Researcher: How does an antibody grip a patch of strands and loops where acidic side chains lie among exposed backbone groups and small hydrophobic surfaces? Covering it displaces water, so the buried polar groups need new partners. The target is an SRPBCC family protein from an Actinomycetes bacterium, and the binder is an antibody Fv.

Target sequence: MTRVQRRRVVNASQAQVWETAGDLRRLSRWWPRVVRVESIDASGFTEVLRTDRGRNLRADHVLEEVDPGRLWRARQTLDDGPFASIFALSVKWVALEPAADGSTAVTVGIERRLRGRARLGGLLLRRAVRRQVSEALDALVASLATDR

Starting design: VH: QVQLTESGPGLVAPSQSLSITCTVSGFSDDEPGGHWVRQPPGKGLEWLVVIYEGGSAVYNSALKSRLSISKDNSKSQVFLKMNSLQTDDTAMYYCARPRKRNYWGQGTTLTVSS VL: DIELTQSPATLSVTPGDSVSLSCRASQSDGDNVHWYQQKSHESPRLLIKYISQRASGIPSRFSGSGSGTDFTLSINSVETEDFGMYFCQQGSIGQVTFGGGTKLEIK

Backbone model:
Amino acid sequence: MTRVQRRRVVNASQAQVWETAGDLRRLSRWWPRVVRVESIDASGFTEVLRTDRGRNLRADHVLEEVDPGRLWRARQTLDDGPFASIFALSVKWVALEPAADGSTAVTVGIERRLRGRARLGGLLLRRAVRRQVSEALDALVASLATDR
Amino acid sequence: QVQLTESGPGLVAPSQSLSITCTVSGFSDDEPGGHWVRQPPGKGLEWLVVIYEGGSAVYNSALKSRLSISKDNSKSQVFLKMNSLQTDDTAMYYCARPRKRNYWGQGTTLTVSS
Amino acid sequence: DIELTQSPATLSVTPGDSVSLSCRASQSDGDNVHWYQQKSHESPRLLIKYISQRASGIPSRFSGSGSGTDFTLSINSVETEDFGMYFCQQGSIGQVTFGGGTKLEIK
């Protein structure tokens, strides 16, 4: 099991951060490989991911927890899809907390567990997850600067 | 195959509290959230709350101070509580699981009357 | 919060007519607009999901369209079983709203 999160204080209010981090239509602006998000409702969403070879994959998600303005957590639906042979668990979240002087502490996290023979790639998974979390957080912070 | 059944008190006095239970039968792994919707007689639908698999909930902002929701996964039940009932809370109350396969219960009537 | 305004409130038609029901959102929220039918003394039934996708078992005479803030449910050649209430619904993270409904009734 690989669980990684990173935290950064940003010079923006929690409401300002949530305008991007809490709007699933904007996930493609900052989450790695996400081209767009489809079928958004109060219970879930579908990511369209672009692979290195230029193919699109659909990754269905259900929302496990939502606290508007503060947190969402989503679990990928793995059933008979292409990810089911790789992952036993795939979850991601974003959480916001107030910080000093009207700034915001932003946490981005990913938890993944490999299944079957894929478990042999555990060290590669940990490296990939650490990179994805850092890239997502960096891109989110950068998008806040652009919106100003 | 998946069925939702609401059960509740039927008739309550003003200022009292409501507790309604939604019981889920059948397979429902792909629909982790549960919604509550009400419909006053002869009127439209009003969304009340969603509860997520993790137990967090998002409430209709106009009713948030009077609503609470919880669930018991071992019994496949969701419990809606509403406080400080008034006569305009008289409605049919539905539980629903709308994503993918849209499932609605048959509803349970609440009448708030002195 | 997003408000949904349906028009007309009532639509009186003869079986065989083709009709369009309007739903307008106070602001755009993507493709998470859905349509429900509710016949007398029944629970709501999903007709159209995500603007234009018919739900399982829904006859082809029902179709949905729209973009931005303006959405339409169309019924081609209304049948006697189609009379009842129609609601649009929008929902995303932290928001779920129904329109006020359109009553489709026999002329």

Modeller: Every structure and binding outcome here is computed rather than measured. H: and L: mark the binder's heavy and light chains, and residues without a prefix belong to the target. Numbering runs sequentially along each chain.

Researcher: Is binding preserved with asparagine in place of H:Ser56 and glycine in place of H:Arg99?

Modeller: No, predicted binding is reduced, so the starting design stays. Asparagine keeps serine's contacts with Glu65 and the Val66 backbone. Glycine gives up arginine's salt bridge to Asp41, its hydrogen bond to the Ser39 backbone and its packing along Ser43 to Phe45. That loss is the likelier cause.

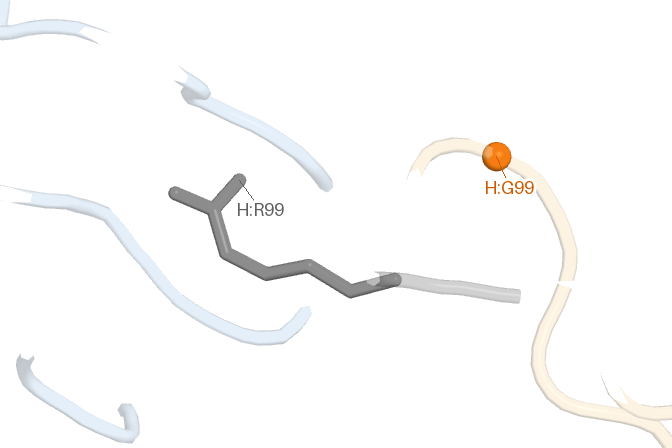
Glycine in place of H:Arg99, with the old binder overlaid on the new pose, old in gray and new in orange; target residues, otherwise blue, are too distant to appear. The close-ups each come from a single predicted structure, whose polar contacts are dashed; the description keeps to bonds found in a majority of the models.

Researcher: Are glycine in place of H:Pro98 and tyrosine in place of L:Asp29 harmful or helpful?

Modeller: Helpful, by prediction, and both carry forward. Glycine grazes Ser43, where proline had no steady contact, while tyrosine trades a salt bridge with Arg25 for a faint touch. These contacts don't explain the gain.

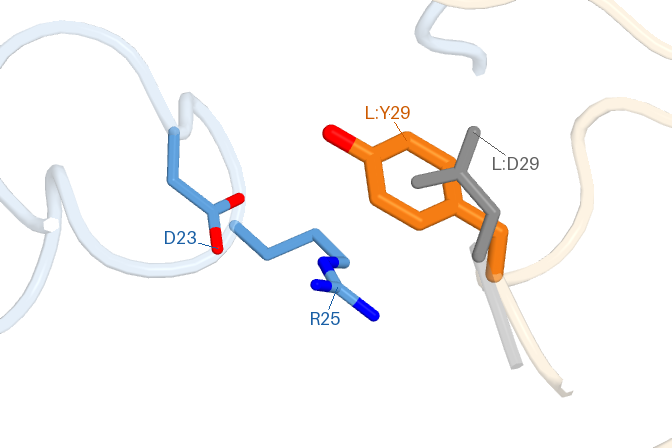
Tyrosine in place of L:Asp29, with target Asp23 and Arg25.

Researcher: Take phenylalanine in place of H:Tyr52 and valine in place of H:Ser56. Stronger binder, weaker binder or no change?

Modeller: A much weaker binder in the model, so neither stays. Both swaps remove hydroxyls. Phenylalanine still lies against Leu63, Glu64 and Val66 but loses the hydrogen bond to the Ala42 backbone. Valine rests on Glu65 without serine's bonds to that residue and the Val66 backbone. Packing apparently cannot replace those polar links.

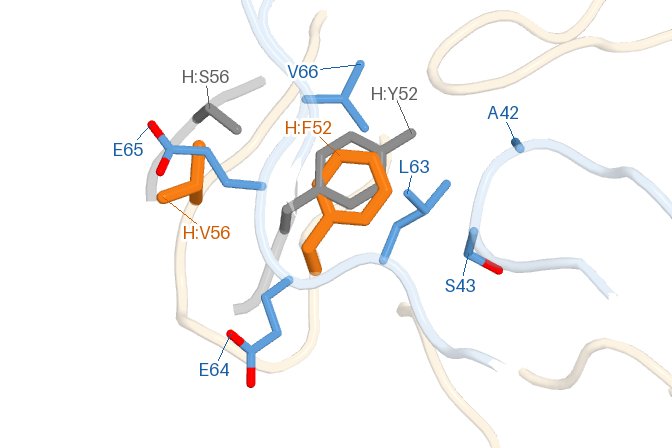
Phenylalanine in place of H:Tyr52 and valine in place of H:Ser56, with target Ala42, Ser43 and Leu63 to Val66.

Researcher: Would binding be better or worse with threonine in place of H:Asp30, aspartate in place of H:Gly55, tyrosine in place of L:Asp31 and glutamate in place of L:Ile93?

Modeller: Far worse than the best design so far, the prediction says, and no reliable pose emerges. H:Gly55 sits beside Glu65, and L:Ile93 against Leu63, Val66 and Trp72. The new acids might therefore meet repulsion and hydrophobic surroundings, respectively, but no swap can be singled out.

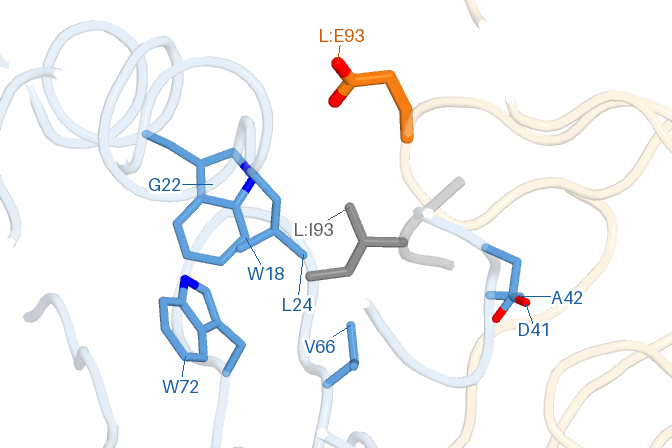
Glutamate in place of L:Ile93, overlaid on the earlier pose, with target Trp18, Val66 and Trp72.

Researcher: Describe the candidate with aspartate in place of H:Ser56 and phenylalanine in place of L:Gly91.

Modeller: It is predicted to bind far more weakly and is dropped. Aspartate loses serine's hydrogen bonds and puts negative charge beside Glu65. Phenylalanine meets Ile40, which glycine only brushes, but L:Ile93 loses contact with Leu63. Repulsion and added bulk could both contribute.

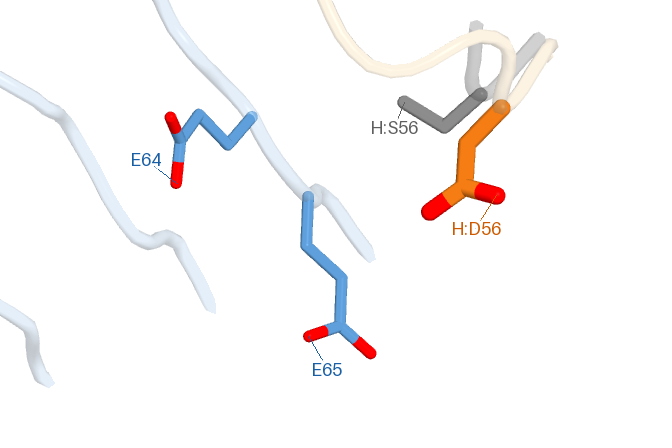
Aspartate in place of H:Ser56, with the old binder overlaid on the new pose, beside target Glu64 and Glu65.

Researcher: Is binding preserved with arginine in place of H:Lys100 and glutamine in place of L:Tyr29?

Modeller: Yes, essentially preserved in the model, though neither swap is adopted. Arginine keeps lysine's salt bridge to Asp60 and adds a hydrogen bond to Thr46. Glutamine loses only a faint touch on Arg25, so little changes chemically at the interface.

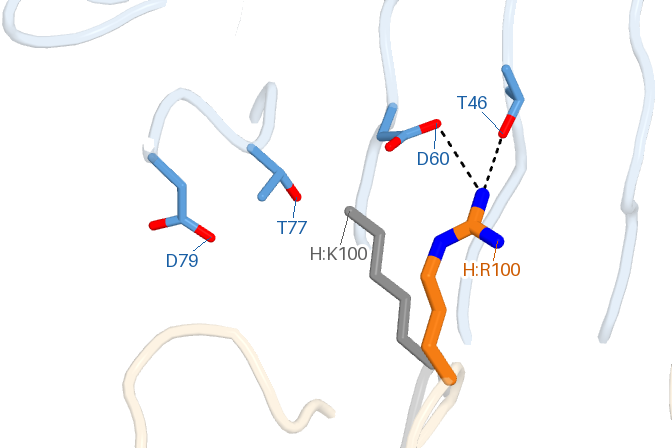
Arginine in place of H:Lys100, with target Thr46, Asp60, Thr77 and Asp79.

Researcher: Do arginine in place of L:Tyr29 and glutamate in place of L:Ile93 harm or help?

Modeller: They harm predicted binding and are discarded. Arginine brings positive charge near Arg25. Glutamate forms a salt bridge with Arg25 but abandons isoleucine's packing on Leu63, Val66 and Trp72. The new ion pair seemingly cannot offset the repulsion and lost hydrophobic contact.

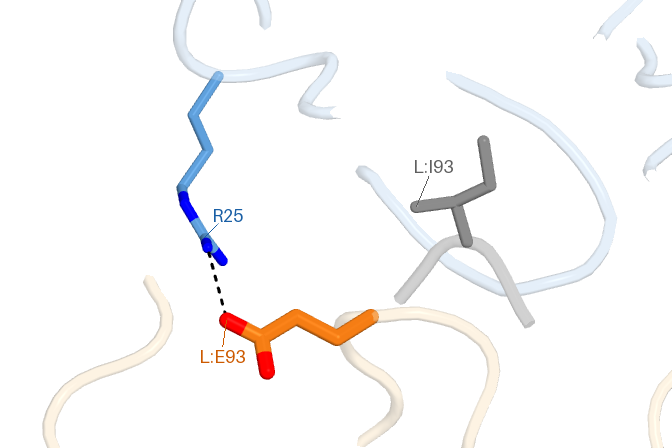
Glutamate in place of L:Ile93, with the old binder overlaid on the new pose, beside target Arg25.

Researcher: Sort glutamine in place of H:Pro32 plus glutamine in place of L:Val96: stronger, weaker or unchanged?

Modeller: Weaker, as computed, so neither is kept. H:Gln32 retains proline's contact with Val62, and L:Gln96 meets Ala42 more fully than valine does. The cost may lie elsewhere: H:His35 loses its hydrogen bond to Ser43, and H:Arg99 its salt bridge to Asp41.

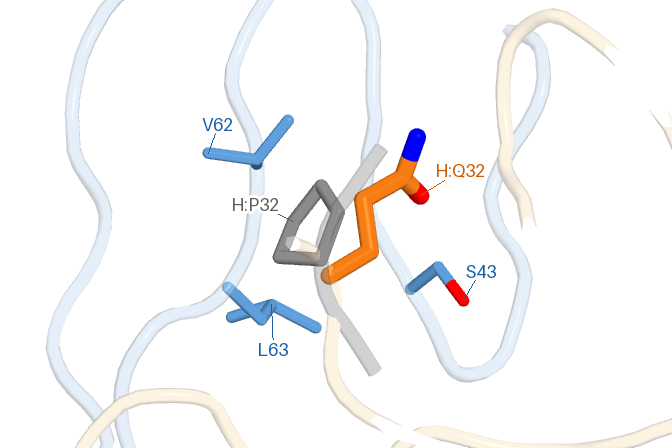
Glutamine in place of H:Pro32, with target Ser43, Val62 and Leu63.

Researcher: Would the candidate with tyrosine in place of H:Glu53 and phenylalanine in place of L:Tyr50 bind the target more or less tightly than the best design so far?

Modeller: Neither; predicted binding is about the same, and the best design so far stands. Removing glutamate relieves a like-charge approach to Glu64 but sacrifices a salt bridge to Arg75. Phenylalanine stays against Ser39 without tyrosine's hydrogen bond to Asp41, while H:Arg99 gains bonds to Thr46 and the Gly44 backbone. Gains and losses plausibly cancel.

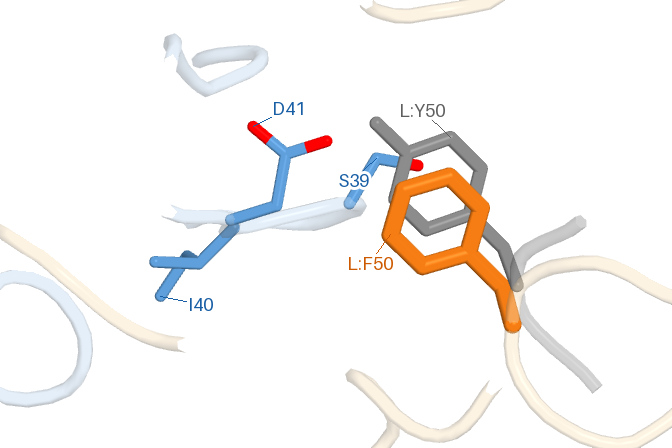
Phenylalanine in place of L:Tyr50, with target Ser39, Ile40 and Asp41.

Researcher: How does the candidate with asparagine in place of H:Glu31 and arginine in place of H:Gly54 compare?

Modeller: It is predicted to bind more tightly and becomes the best design so far. Arginine keeps glycine's backbone bond to Glu64, lies against Glu64, Glu65 and Arg73, and forms a salt bridge with Glu65. That may outweigh Arg73's nearby positive charge and H:Ser56's lost bonds to Glu65. Neither residue at H:31 makes steady contact, though shedding negative charge could also suit this acidic site.

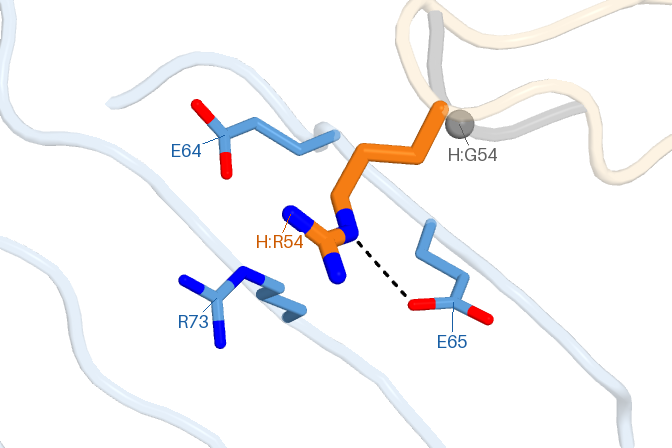
Arginine in place of H:Gly54, with target Glu64, Glu65 and Arg73.

Researcher: Is binding preserved with tyrosine in place of H:Asp29, arginine in place of H:Tyr52, phenylalanine in place of H:Ser56 and asparagine in place of L:Tyr29?

Modeller: No, predicted binding is greatly reduced, and none is retained. The pose is too uncertain to assign new contacts. Removing the side chains that bond to the Ala42 and Val66 backbones, H:Tyr52 and H:Ser56, is one plausible cause.

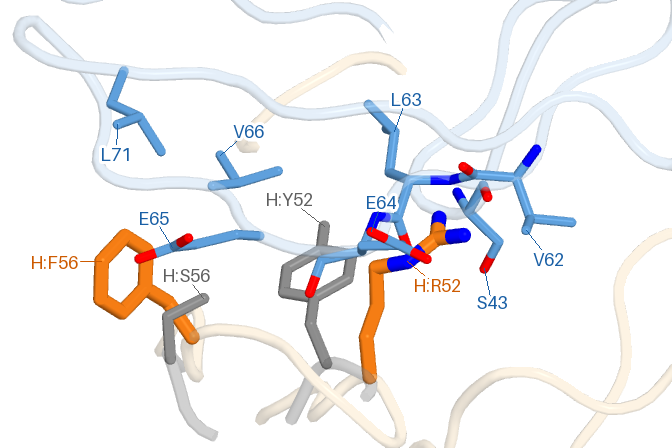
Arginine in place of H:Tyr52 and phenylalanine in place of H:Ser56, overlaid on the earlier pose, with target Val62 to Val66.

Researcher: Consider tryptophan in place of H:Asp29, glutamate in place of H:Arg54, isoleucine in place of L:Gly91 and tryptophan in place of L:Ile93. Harmful or helpful?

Modeller: Very harmful in the prediction, so all are dropped. Without a dependable pose, explanations are tentative. Glutamate reverses the charge that pairs with Glu65, and the larger light-chain residues could crowd the Ile40 to Ala42 loop and the surface around Trp72.

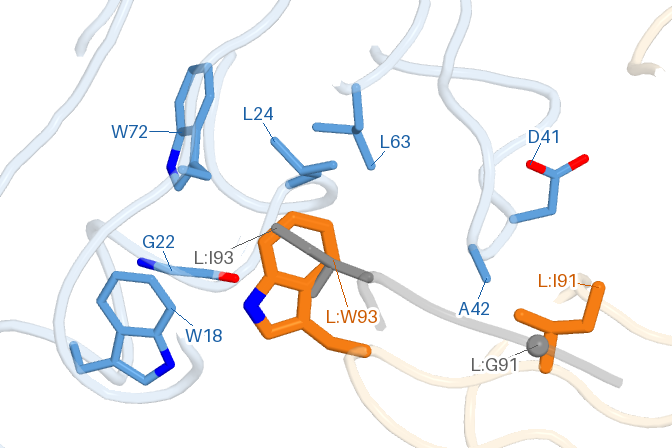
Tryptophan in place of L:Ile93 and isoleucine in place of L:Gly91, with target Trp18, Ala42, Leu63 and Trp72.

Researcher: Stronger, weaker or unchanged with arginine in place of H:Pro32, asparagine in place of H:Tyr52, tyrosine in place of L:Gly30 and valine in place of L:Ile93?

Modeller: Much weaker, as modelled, and the candidate is set aside with no trustworthy pose. Asparagine removes the ring that covers Leu63 to Val66, and valine shortens another hydrophobic contact. Lost packing is a reasonable guess, though the larger residues near Val62 and Arg25 may matter too.

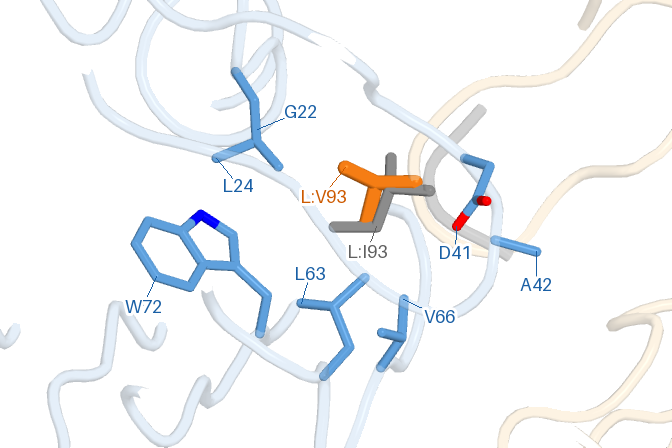
Valine in place of L:Ile93, with target Leu63, Val66 and Trp72.

Researcher: Is binding better or worse with tyrosine in place of L:Asn32 and isoleucine in place of L:Ser92?

Modeller: Neither; it is predicted to be about the same, and the swaps are not adopted. Tyrosine exchanges a hydrogen bond to the Ile40 backbone for packing on Ile40 and Arg25. Isoleucine loses the backbone bond to Ala42 and just skims that loop. Here new packing may balance lost bonds.

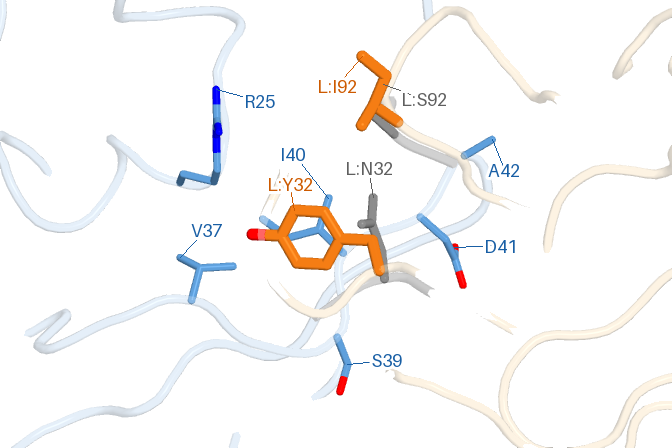
Tyrosine in place of L:Asn32 and isoleucine in place of L:Ser92, with target Arg25 and Ser39 to Ala42.

Researcher: Describe binding with asparagine in place of L:Asp31 and phenylalanine in place of L:Ile93.

Modeller: Modelled binding roughly matches the best design so far, which stays. Phenylalanine keeps isoleucine's contacts and also reaches Trp18, Gly22 and Leu24. However, asparagine loses aspartate's bond to the Ser39 backbone, and L:Ser92 its bond to Ala42, perhaps offsetting the broader packing.

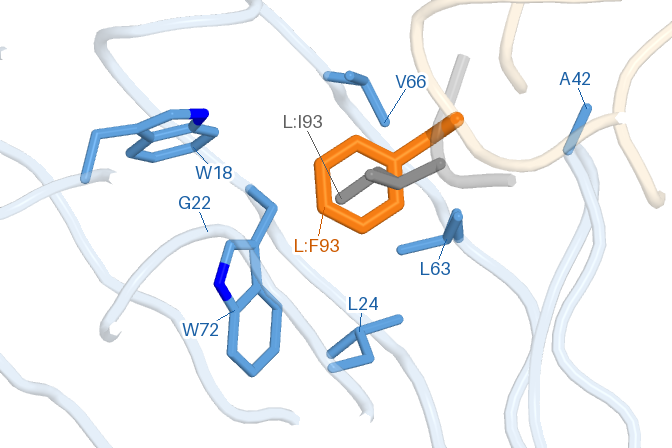
Phenylalanine in place of L:Ile93, with target Trp18, Gly22, Leu24, Leu63, Val66 and Trp72.

Researcher: Is binding preserved with arginine in place of H:Lys100, leucine in place of H:Arg101, aspartate in place of L:Gln53 and asparagine in place of L:Ser92?

Modeller: Yes, essentially preserved by prediction, with nothing carried forward. Asparagine keeps the backbone bond to Ala42, while H:101 and L:53 make no steady contact before or after. This time arginine loses lysine's salt bridge to Asp60, suggesting that pairing is dispensable.

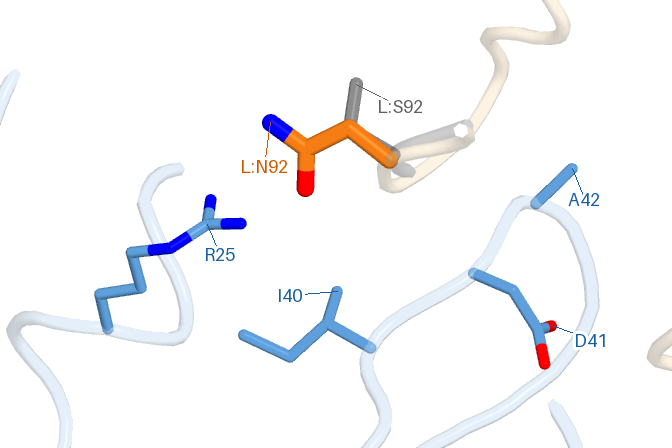
Asparagine in place of L:Ser92, with target Arg25 and Ile40 to Ala42.

Researcher: Take serine in place of H:Glu53, tyrosine in place of L:Asp31, serine in place of L:Gly91 and tyrosine in place of L:Gly94. Harmful or helpful?

Modeller: Helpful in the prediction, and all are kept. Where the glycines only graze the target, L:Ser91 hydrogen-bonds to the Ala42 backbone, and L:Tyr94 bonds to Trp18 and rests on Pro68. H:Ser53 makes a backbone bond to Glu64, shedding both the like charge beside it and the Arg75 salt bridge. L:Tyr31 loses the Ser39 contact, and H:Lys100 switches from Asp60 to Asp79. New hydrogen bonds and less negative charge may both help, but no swap is isolated.

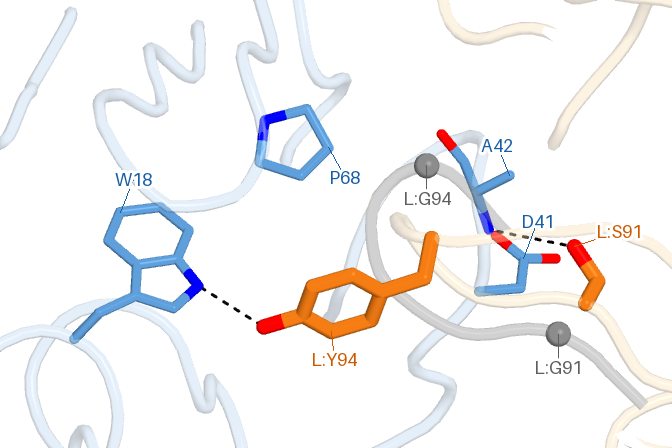
Serine in place of L:Gly91 and tyrosine in place of L:Gly94, with target Trp18, Asp41, Ala42 and Pro68.

Researcher: Which design is best overall?

Modeller: That candidate, which has a confidently modelled interface and is predicted to bind far better than the start. It carries H:Asn31, H:Ser53, H:Arg54, H:Gly98, L:Tyr29, L:Tyr31, L:Ser91 and L:Tyr94.

Final design: VH: QVQLTESGPGLVAPSQSLSITCTVSGFSDDNPGGHWVRQPPGKGLEWLVVIYSRGSAVYNSALKSRLSISKDNSKSQVFLKMNSLQTDDTAMYYCARGRKRNYWGQGTTLTVSS VL: DIELTQSPATLSVTPGDSVSLSCRASQSYGYNVHWYQQKSHESPRLLIKYISQRASGIPSRFSGSGSGTDFTLSINSVETEDFGMYFCQQSSIYQVTFGGGTKLEIK

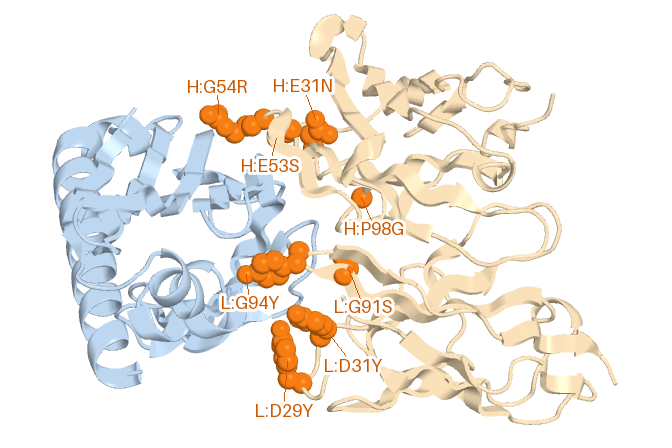
The final complex, with the target pale blue, the binder pale orange and side chains that differ from the start as orange spheres.

Researcher: What does this target want from a binder?

Modeller: The swaps come in groups, so preferences at single positions are inferences. The predictions favor arginine at H:99 and H:54, pairing with Asp41 and Glu65 while packing against nearby residues. They favor hydroxyls that reach exposed backbone: tyrosine at H:52, whose ring also covers Leu63 to Val66, and serine at H:56 and L:91. L:93 suits a hydrophobic residue such as isoleucine or phenylalanine, and tyrosine at L:94 extends the interface to Trp18 and Pro68.

They disfavor acids at H:54 to H:56, beside Glu64 and Glu65, along with glutamate at L:93, bulky residues at L:91, and removal of the H:Tyr52, H:Ser56 or H:Arg99 side chains.